The target was a heavy-metal-associated domain-containing protein from Clostridia, possibly a single domain of it: MGSENLILRIEGIRSEDDRLEVKKILESINGVSWVCVDGTAGTAVVVFDPDHTPQDELINAVMEAGYTVKRFFNC

The starting binder was a nanobody (VHH): EVQLVESGGGLVQPGGSLTLSCAASGFTSPIDYAAWYRQAPGKKRELVAFILADGYTGYMDSVKGRFTISRDNAKNSVYLQMNSLRAEDTAVYYCAATSDDDDPISWGQGTLVTVSS

Computed backbone of the complex, before any changes:
């Protein structure tokens, strides 16, 4: 299985510190190879190996940290 | 109705350059995610590059330093400048974009890039 990418629309990112927190949370998950977070639009792009990490783990990690995942889609 | 139309593909020698263009129409709000994907025969489609509303960009490792994604909001267009092309870059390239929170992602029909001597 090759890598996939998940696009998240996140509410609650209010500062550069929040943007970096979300980035670090996602990067710390096994199977994630790359994370980019846009603090203005609240869009995160996550490249991951679905055999190591189901996409729900990524979504749940963001929500457990206190952010809302408003919408997501896998490409 | 949303339409994405790719152009600029073709046959090019290794080491050459091409510029891909994606003309977007029918969006009712600004595009907030735009990307180029590619699919080689017998392989899964893969993300090549993306650009976000605030200007953040990302690239797959094998194209970093060779490819540049950009956008022109006045023309509602997305571009991929491809330099130092290699045989491994041969694929159908697809433009993808979305413009609001509720829409699924929209896809173009693809443009073929062939890198061969």
């Amino acid at each position: 299985m090759g890598s996939e990418n998940l696009i998240l629309r996140i509410e609650g990112i209010r500062s550069e510190d929040d943007r970096l927190e979300v980035k670090k949370i996602l990067e710390s998950i096994n199977g994630v190879s790359w994370v980019c977070v846009d603090g203005t639009a609240g869009t995160a792009v996550v490249v991951f190996d679905p055999d190591h990490t189901p996409q729900d783990e990524l979504i749940n990690a963001v929500m457990e940290a206190g952010y809302t995942v408003k919408r997501f889609f896998n490409c | 109705e949303v339409q994405l139309v790719e152009s600029g593909g073709g046959l090019v020698q290794p080491g050459g350059s091409l510029t891909l263009s994606c003309a977007a129409s029918g969006f009712t709000s600004p595009i907030d995610y735009a990307a180029w994907y590619r699919q080689a025969p017998g392989k899964k489609r893969e993300l090549v590059a993306f650009i976000l509303a605030d200007g953040y960009t990302g690239y797959m490792d094998s194209v970093k330093g060779r490819f540049t994604i950009s956008r022109d909001n006045a023309k509602n267009s997305v571009y991929l400048q491809m330099n130092s092309l290699r045989a491994e870059d041969t694929a159908v390239y697809y433009c993808a974009a979305t413009s609001d929170d509720d829409d699924p992602i929209s896809w173009g029909q693809g443009t073929l890039v062939t890198v061969s001597s």

The site lay mainly on the target's strands, with hydrophobic residues (I7, W34, C36, V45, F73, C75), an acidic D38 and a basic group (R9, K70, R71). The binder's CDR2 covered target W34, C36, V45 and D38, its CDR1 met target I7 and R9, and its CDR3 ran along target R71 to C75. Residues are numbered sequentially along each chain, without an antibody scheme. All structures and outcomes here were computed, and none was tested experimentally.

## Trial 1: F50Y

The CDR2 edit F50Y reduced predicted binding relative to the starting design, the first baseline. F50 had rested against target W34, C36 and V45, whereas the variant could not be placed reliably. Tyrosine's extra hydroxyl may be costly to bury in this nonpolar patch.

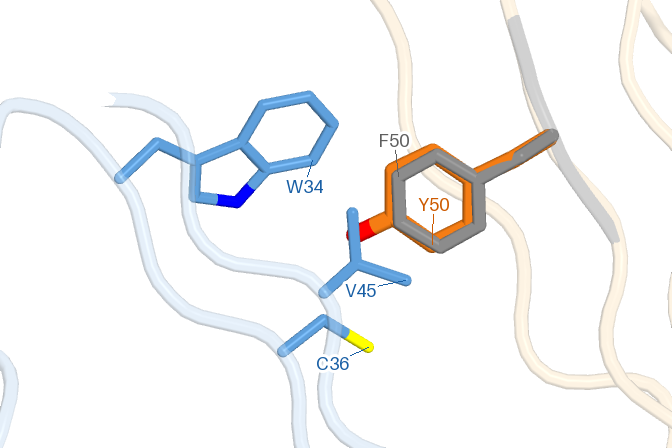
F50Y on the earlier pose, with the old side chain in gray, the new one in orange, and target W34, C36 and V45 in blue. These views use one predicted model apiece and draw its polar contacts as dashes; the text goes by what most predictions agree on, which may be fewer bonds.

## Trial 2: G58M and D101E

G58M in CDR2 and D101E in CDR3 left predicted binding essentially unchanged. The original residues had only grazed the target. In a different pose, M58 lay against target C36, T43 and V45, while E101 formed a salt bridge with target R71 and reached F73 and the F72 backbone. The added contacts brought no net benefit, and neither edit was kept.

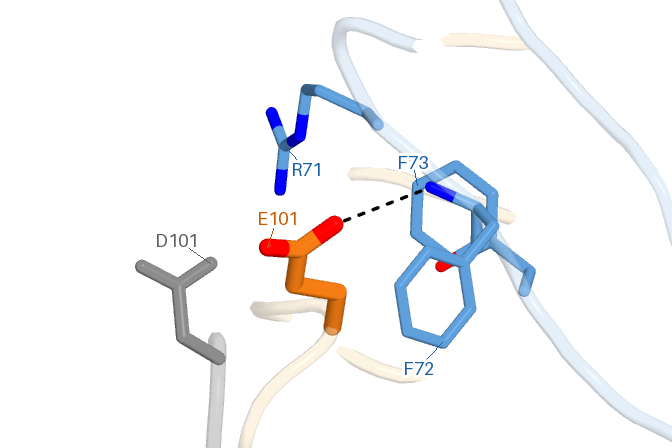
D101E beside target R71, F72 and F73, with the old binder laid onto the new pose.

## Trial 3: T98V and D102Q

With T98V and D102Q in CDR3, predicted affinity rose. Both positions had made only marginal contact. V98, with a methyl in place of threonine's hydroxyl, now sat against the ring of target F73, and Q102 made a backbone hydrogen bond with target R71. Either could explain the gain, which came despite binder Y56 losing its hydrogen bond to target R19. This variant became the baseline.

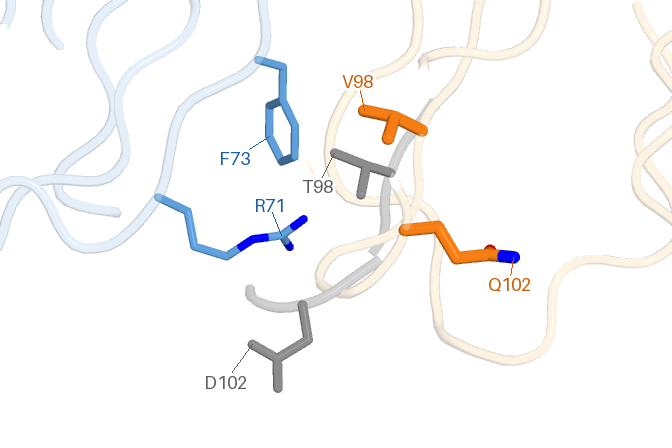
T98V and D102Q with target R71 and F73.

## Trial 4: F50M and I105N

Pairing F50M with the CDR3 edit I105N was inferior by the score. M50 kept phenylalanine's partners, target W34, C36 and V45. I105 had brushed target C75, but N105 held no consistent contact. Poorer hydrophobic packing at either position was a possible cause, and the baseline stood.

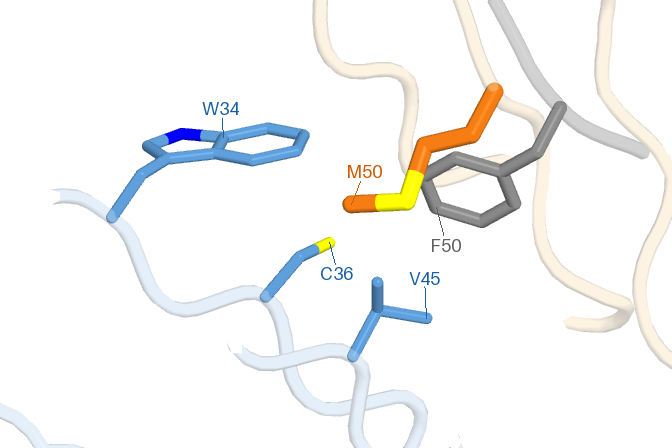
F50M with target W34, C36 and V45.

## Trial 5: Y33A and L52Q

Y33A in CDR1 and L52Q in CDR2 sharply reduced predicted binding. Y33 had covered target I7, and L52 had leaned on target D38 and T43. The variant had no dependable pose. Removing a ring and making a leucine polar probably cost packing, though the two effects could not be separated.

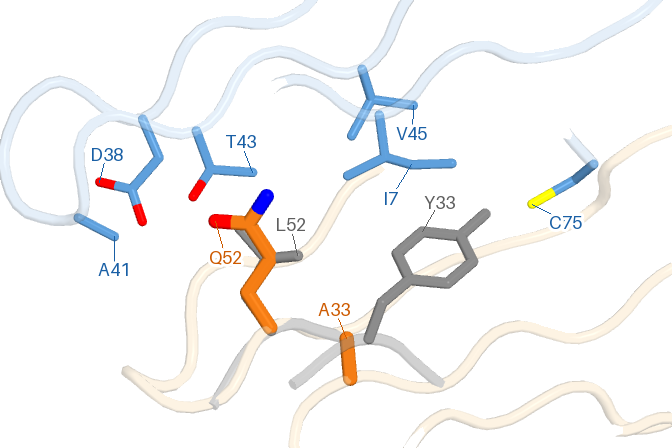
Y33A and L52Q on the earlier pose, near target I7, D38, T43 and V45.

## Trial 6: Y56E and D101P

Predicted affinity fell steeply with Y56E in CDR2 and D101P in CDR3. Y56 had lain over target C36 and D38, while D101 had scarcely reached target R71. No convincing complex emerged. Glutamate may have been repelled by target D38, and proline may have distorted CDR3.

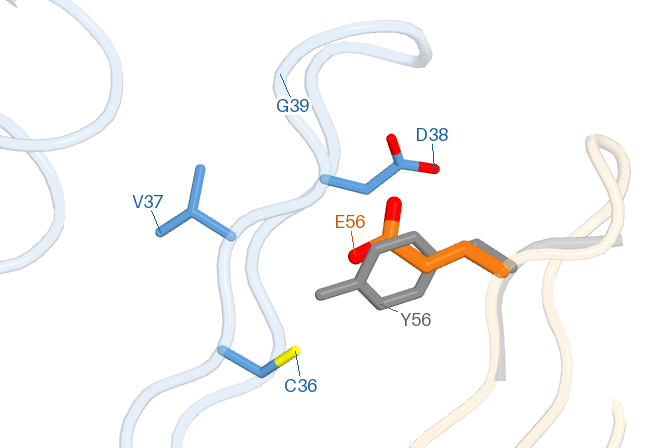
Y56E on the earlier pose, beside target C36, V37, D38 and G39.

## Trial 7: D54R and D100E

Together, D54R in CDR2 and D100E in CDR3 were expected to hurt binding. D54 had placed a negative charge near target D38; R54 instead contacted target D38 and T40, hydrogen bonding to the latter. E100 retained the backbone hydrogen bond to target R71. Although binder M60 lost touch with target W34, the contacts did not clearly explain the decline.

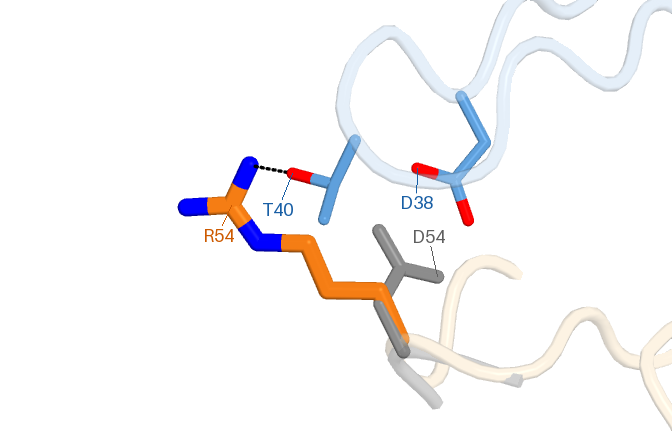
D54R with target D38 and T40, the old binder laid onto the new pose.

## Trial 8: F50Y

F50Y, now made on the baseline carrying V98 and Q102, greatly reduced predicted binding. As in trial 1, phenylalanine's fit against target W34, C36 and V45 gave way to an uncertain placement. The altered CDR3 evidently did not compensate for the hydroxyl.

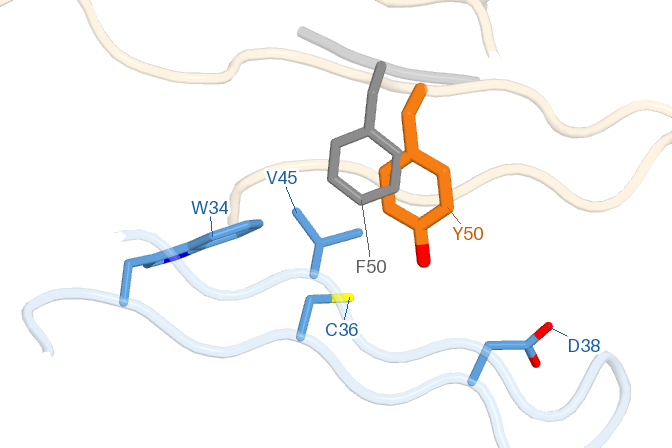
F50Y with target W34, C36, D38 and V45.

## Trial 9: F50M

F50M alone lowered predicted affinity. Methionine still reached target W34, C36 and V45, but nearby binder L52 slipped off target T43, and binder Y56 off target D38. A flat, rigid ring probably fills this patch better than a flexible chain, which may also have contributed in trial 4.

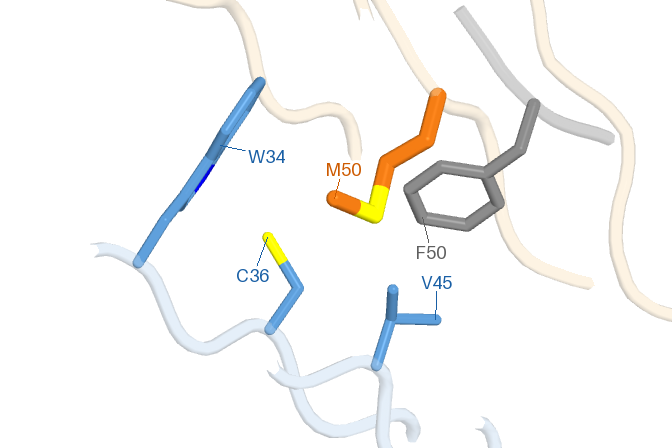
F50M against target W34, C36 and V45.

## Trial 10: Y33N and Q102E

The variant with Y33N and Q102E was far inferior by the score. Y33 had contacted target I7, and Q102 had made a backbone hydrogen bond with target R71; their replacements could not be located with confidence. As in trial 5, loss of the tyrosine ring was a plausible cause, but a second edit again confounded it.

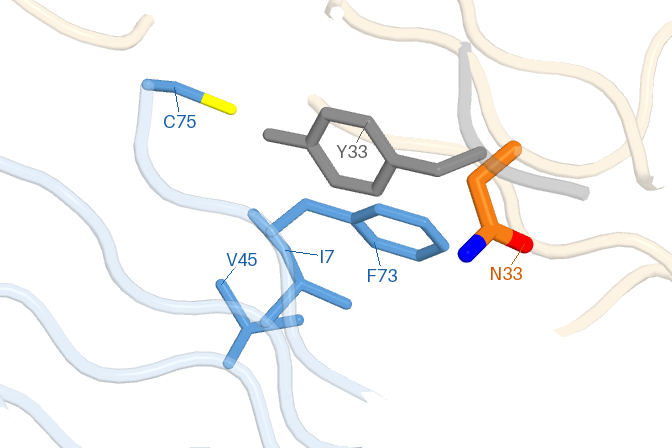
Y33N on the earlier pose, with target I7, V45, F73 and C75.

## Trial 11: F50K

F50K caused a large fall in predicted affinity, and the binder found no reliable position. Lysine would bring a charge onto target W34, C36 and V45, a nonpolar patch unlikely to repay the cost of stripping away its water.

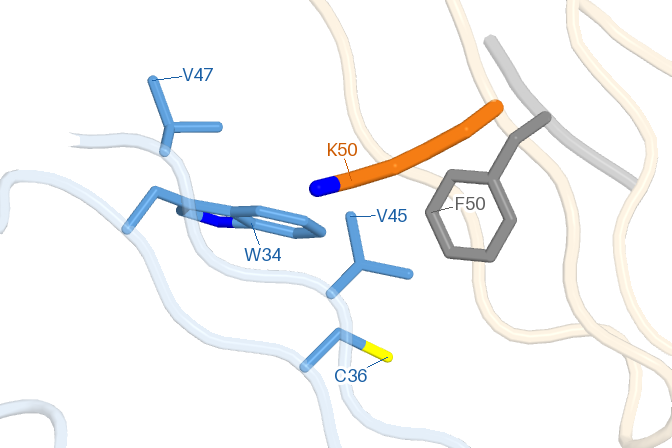
F50K with target W34, C36, V45 and V47.

## Trial 12: L52E and D101G

L52E combined with D101G was expected to hurt binding severely. L52 had sat against target D38 and T43, D101 had been peripheral, and the new complex was too uncertain to interpret. A carboxylate beside target D38 could be repulsive, while glycine could loosen CDR3.

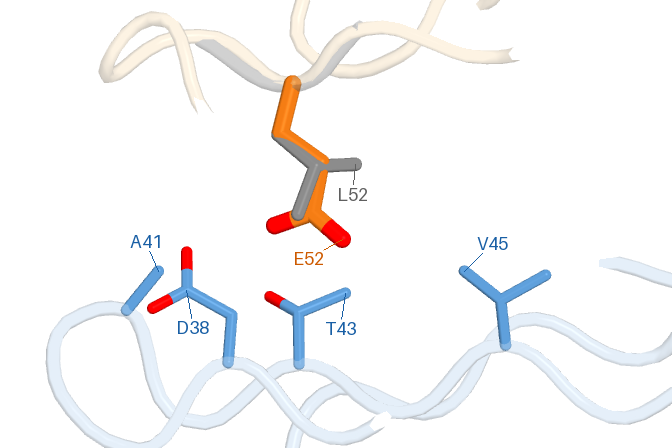
L52E on the earlier pose, near target D38, A41, T43 and V45.

## Trial 13: D54E and D100G

After D54E and D100G, predicted binding was about the same. E54 added packing and hydrogen bonds at target D38 and T40, but kept a negative charge near the target's aspartate. The backbone hydrogen bond at binder position 100 moved from target R71 to R9. Gains and losses may have cancelled, and the trial 3 design remained the baseline.

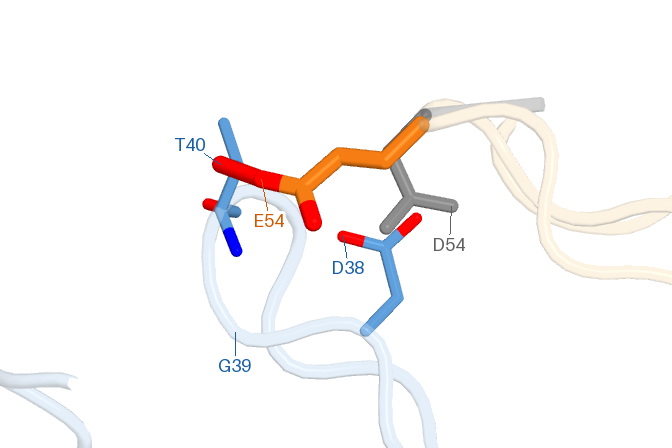
D54E with target D38, G39 and T40, the old binder laid onto the new pose.

## Trial 14: D32N

The single CDR1 edit D32N improved predicted binding. A salt bridge with target R9 became a hydrogen bond plus packing against the same arginine. The pose shifted, letting binder Y33 hydrogen bond to target N5 and bringing binder Y33 and L52 onto target V45. The neutral amide may have allowed a better overall seating that outweighed the lost charge pair. N32 entered the baseline.

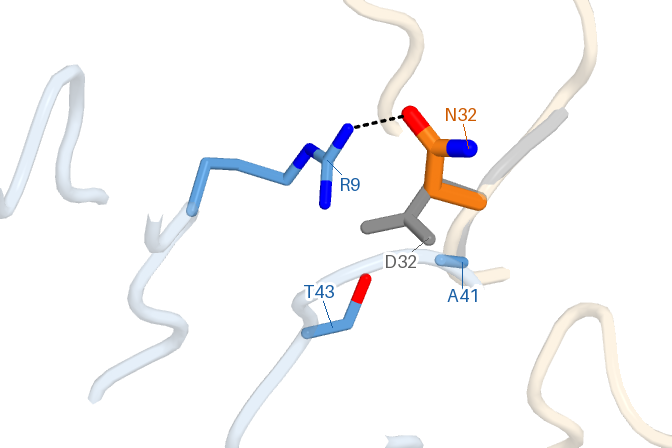
D32N with target R9, A41 and T43, the old binder laid onto the new pose.

## Trial 15: G58P and D100E

G58P and D100E strongly reduced predicted binding. In this baseline, D100 formed salt bridges with target R9 and K70 besides its backbone bond to R71, and G58 skimmed target W34. The variant yielded no trustworthy pose. Proline may have strained CDR2, or the longer glutamate may have misaligned the salt bridges.

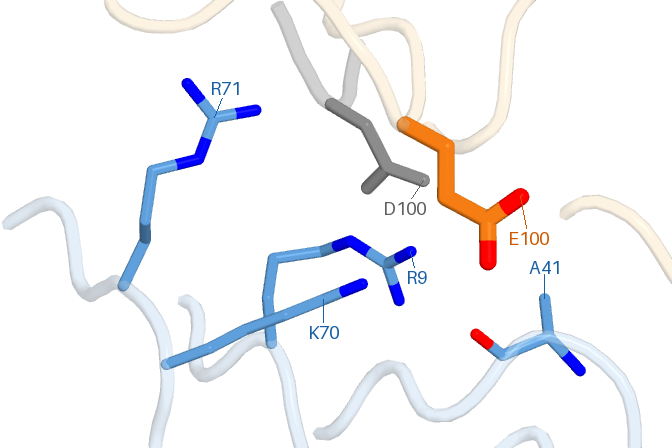
D100E on the earlier pose, with target R9, A41, K70 and R71.

## Trial 16: D54S and P104E

With D54S in CDR2 and P104E in CDR3, predicted affinity rose markedly. S54 kept the backbone hydrogen bond to target D38 and replaced a like-charge encounter with a further hydrogen bond. Binder position 104 only grazed target F73 before and after. The contacts pointed to serine, but neither edit was tried alone. Both were kept.

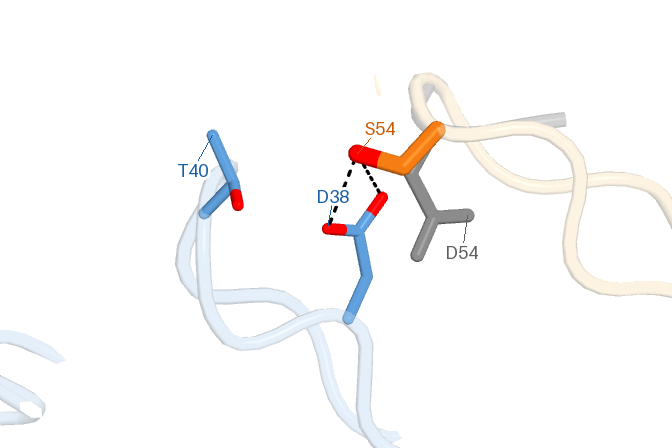
D54S with target D38 and T40.

## Final design

The best design came from trial 16, carried D32N, D54S, T98V, D102Q and P104E, and was far superior to the start by the score, with a confidently predicted interface: EVQLVESGGGLVQPGGSLTLSCAASGFTSPINYAAWYRQAPGKKRELVAFILASGYTGYMDSVKGRFTISRDNAKNSVYLQMNSLRAEDTAVYYCAAVSDDQDEISWGQGTLVTVSS

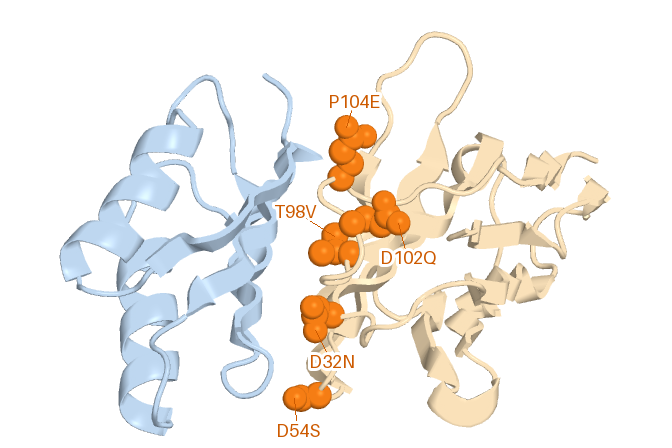
The final complex, with the target in pale blue, the binder in pale orange and the changed side chains as orange spheres.

## What the predictions favored

The predictions favored a hydrophobic centre, most clearly binder F50 against target W34, C36 and V45. Binder Y33, L52 and Y56 supplied further packing, and V98 covered target F73, although the evidence for these came from paired edits.

Around that centre, the favored binder had a neutral amide at 32 beside target R9 and a small, uncharged hydrogen bond donor at 54 beside target D38. Binder D100 paired with target R9 and K70, binder D103 paired with target R71, and binder Y33 and framework Y37 hydrogen bonded to target N5.

The predictions argued against tyrosine, methionine or lysine at binder position 50. With less certainty, they also argued against removing the ring at 33, placing acids at 52 or 56 near target D38, and introducing proline at binder positions 58 or 101.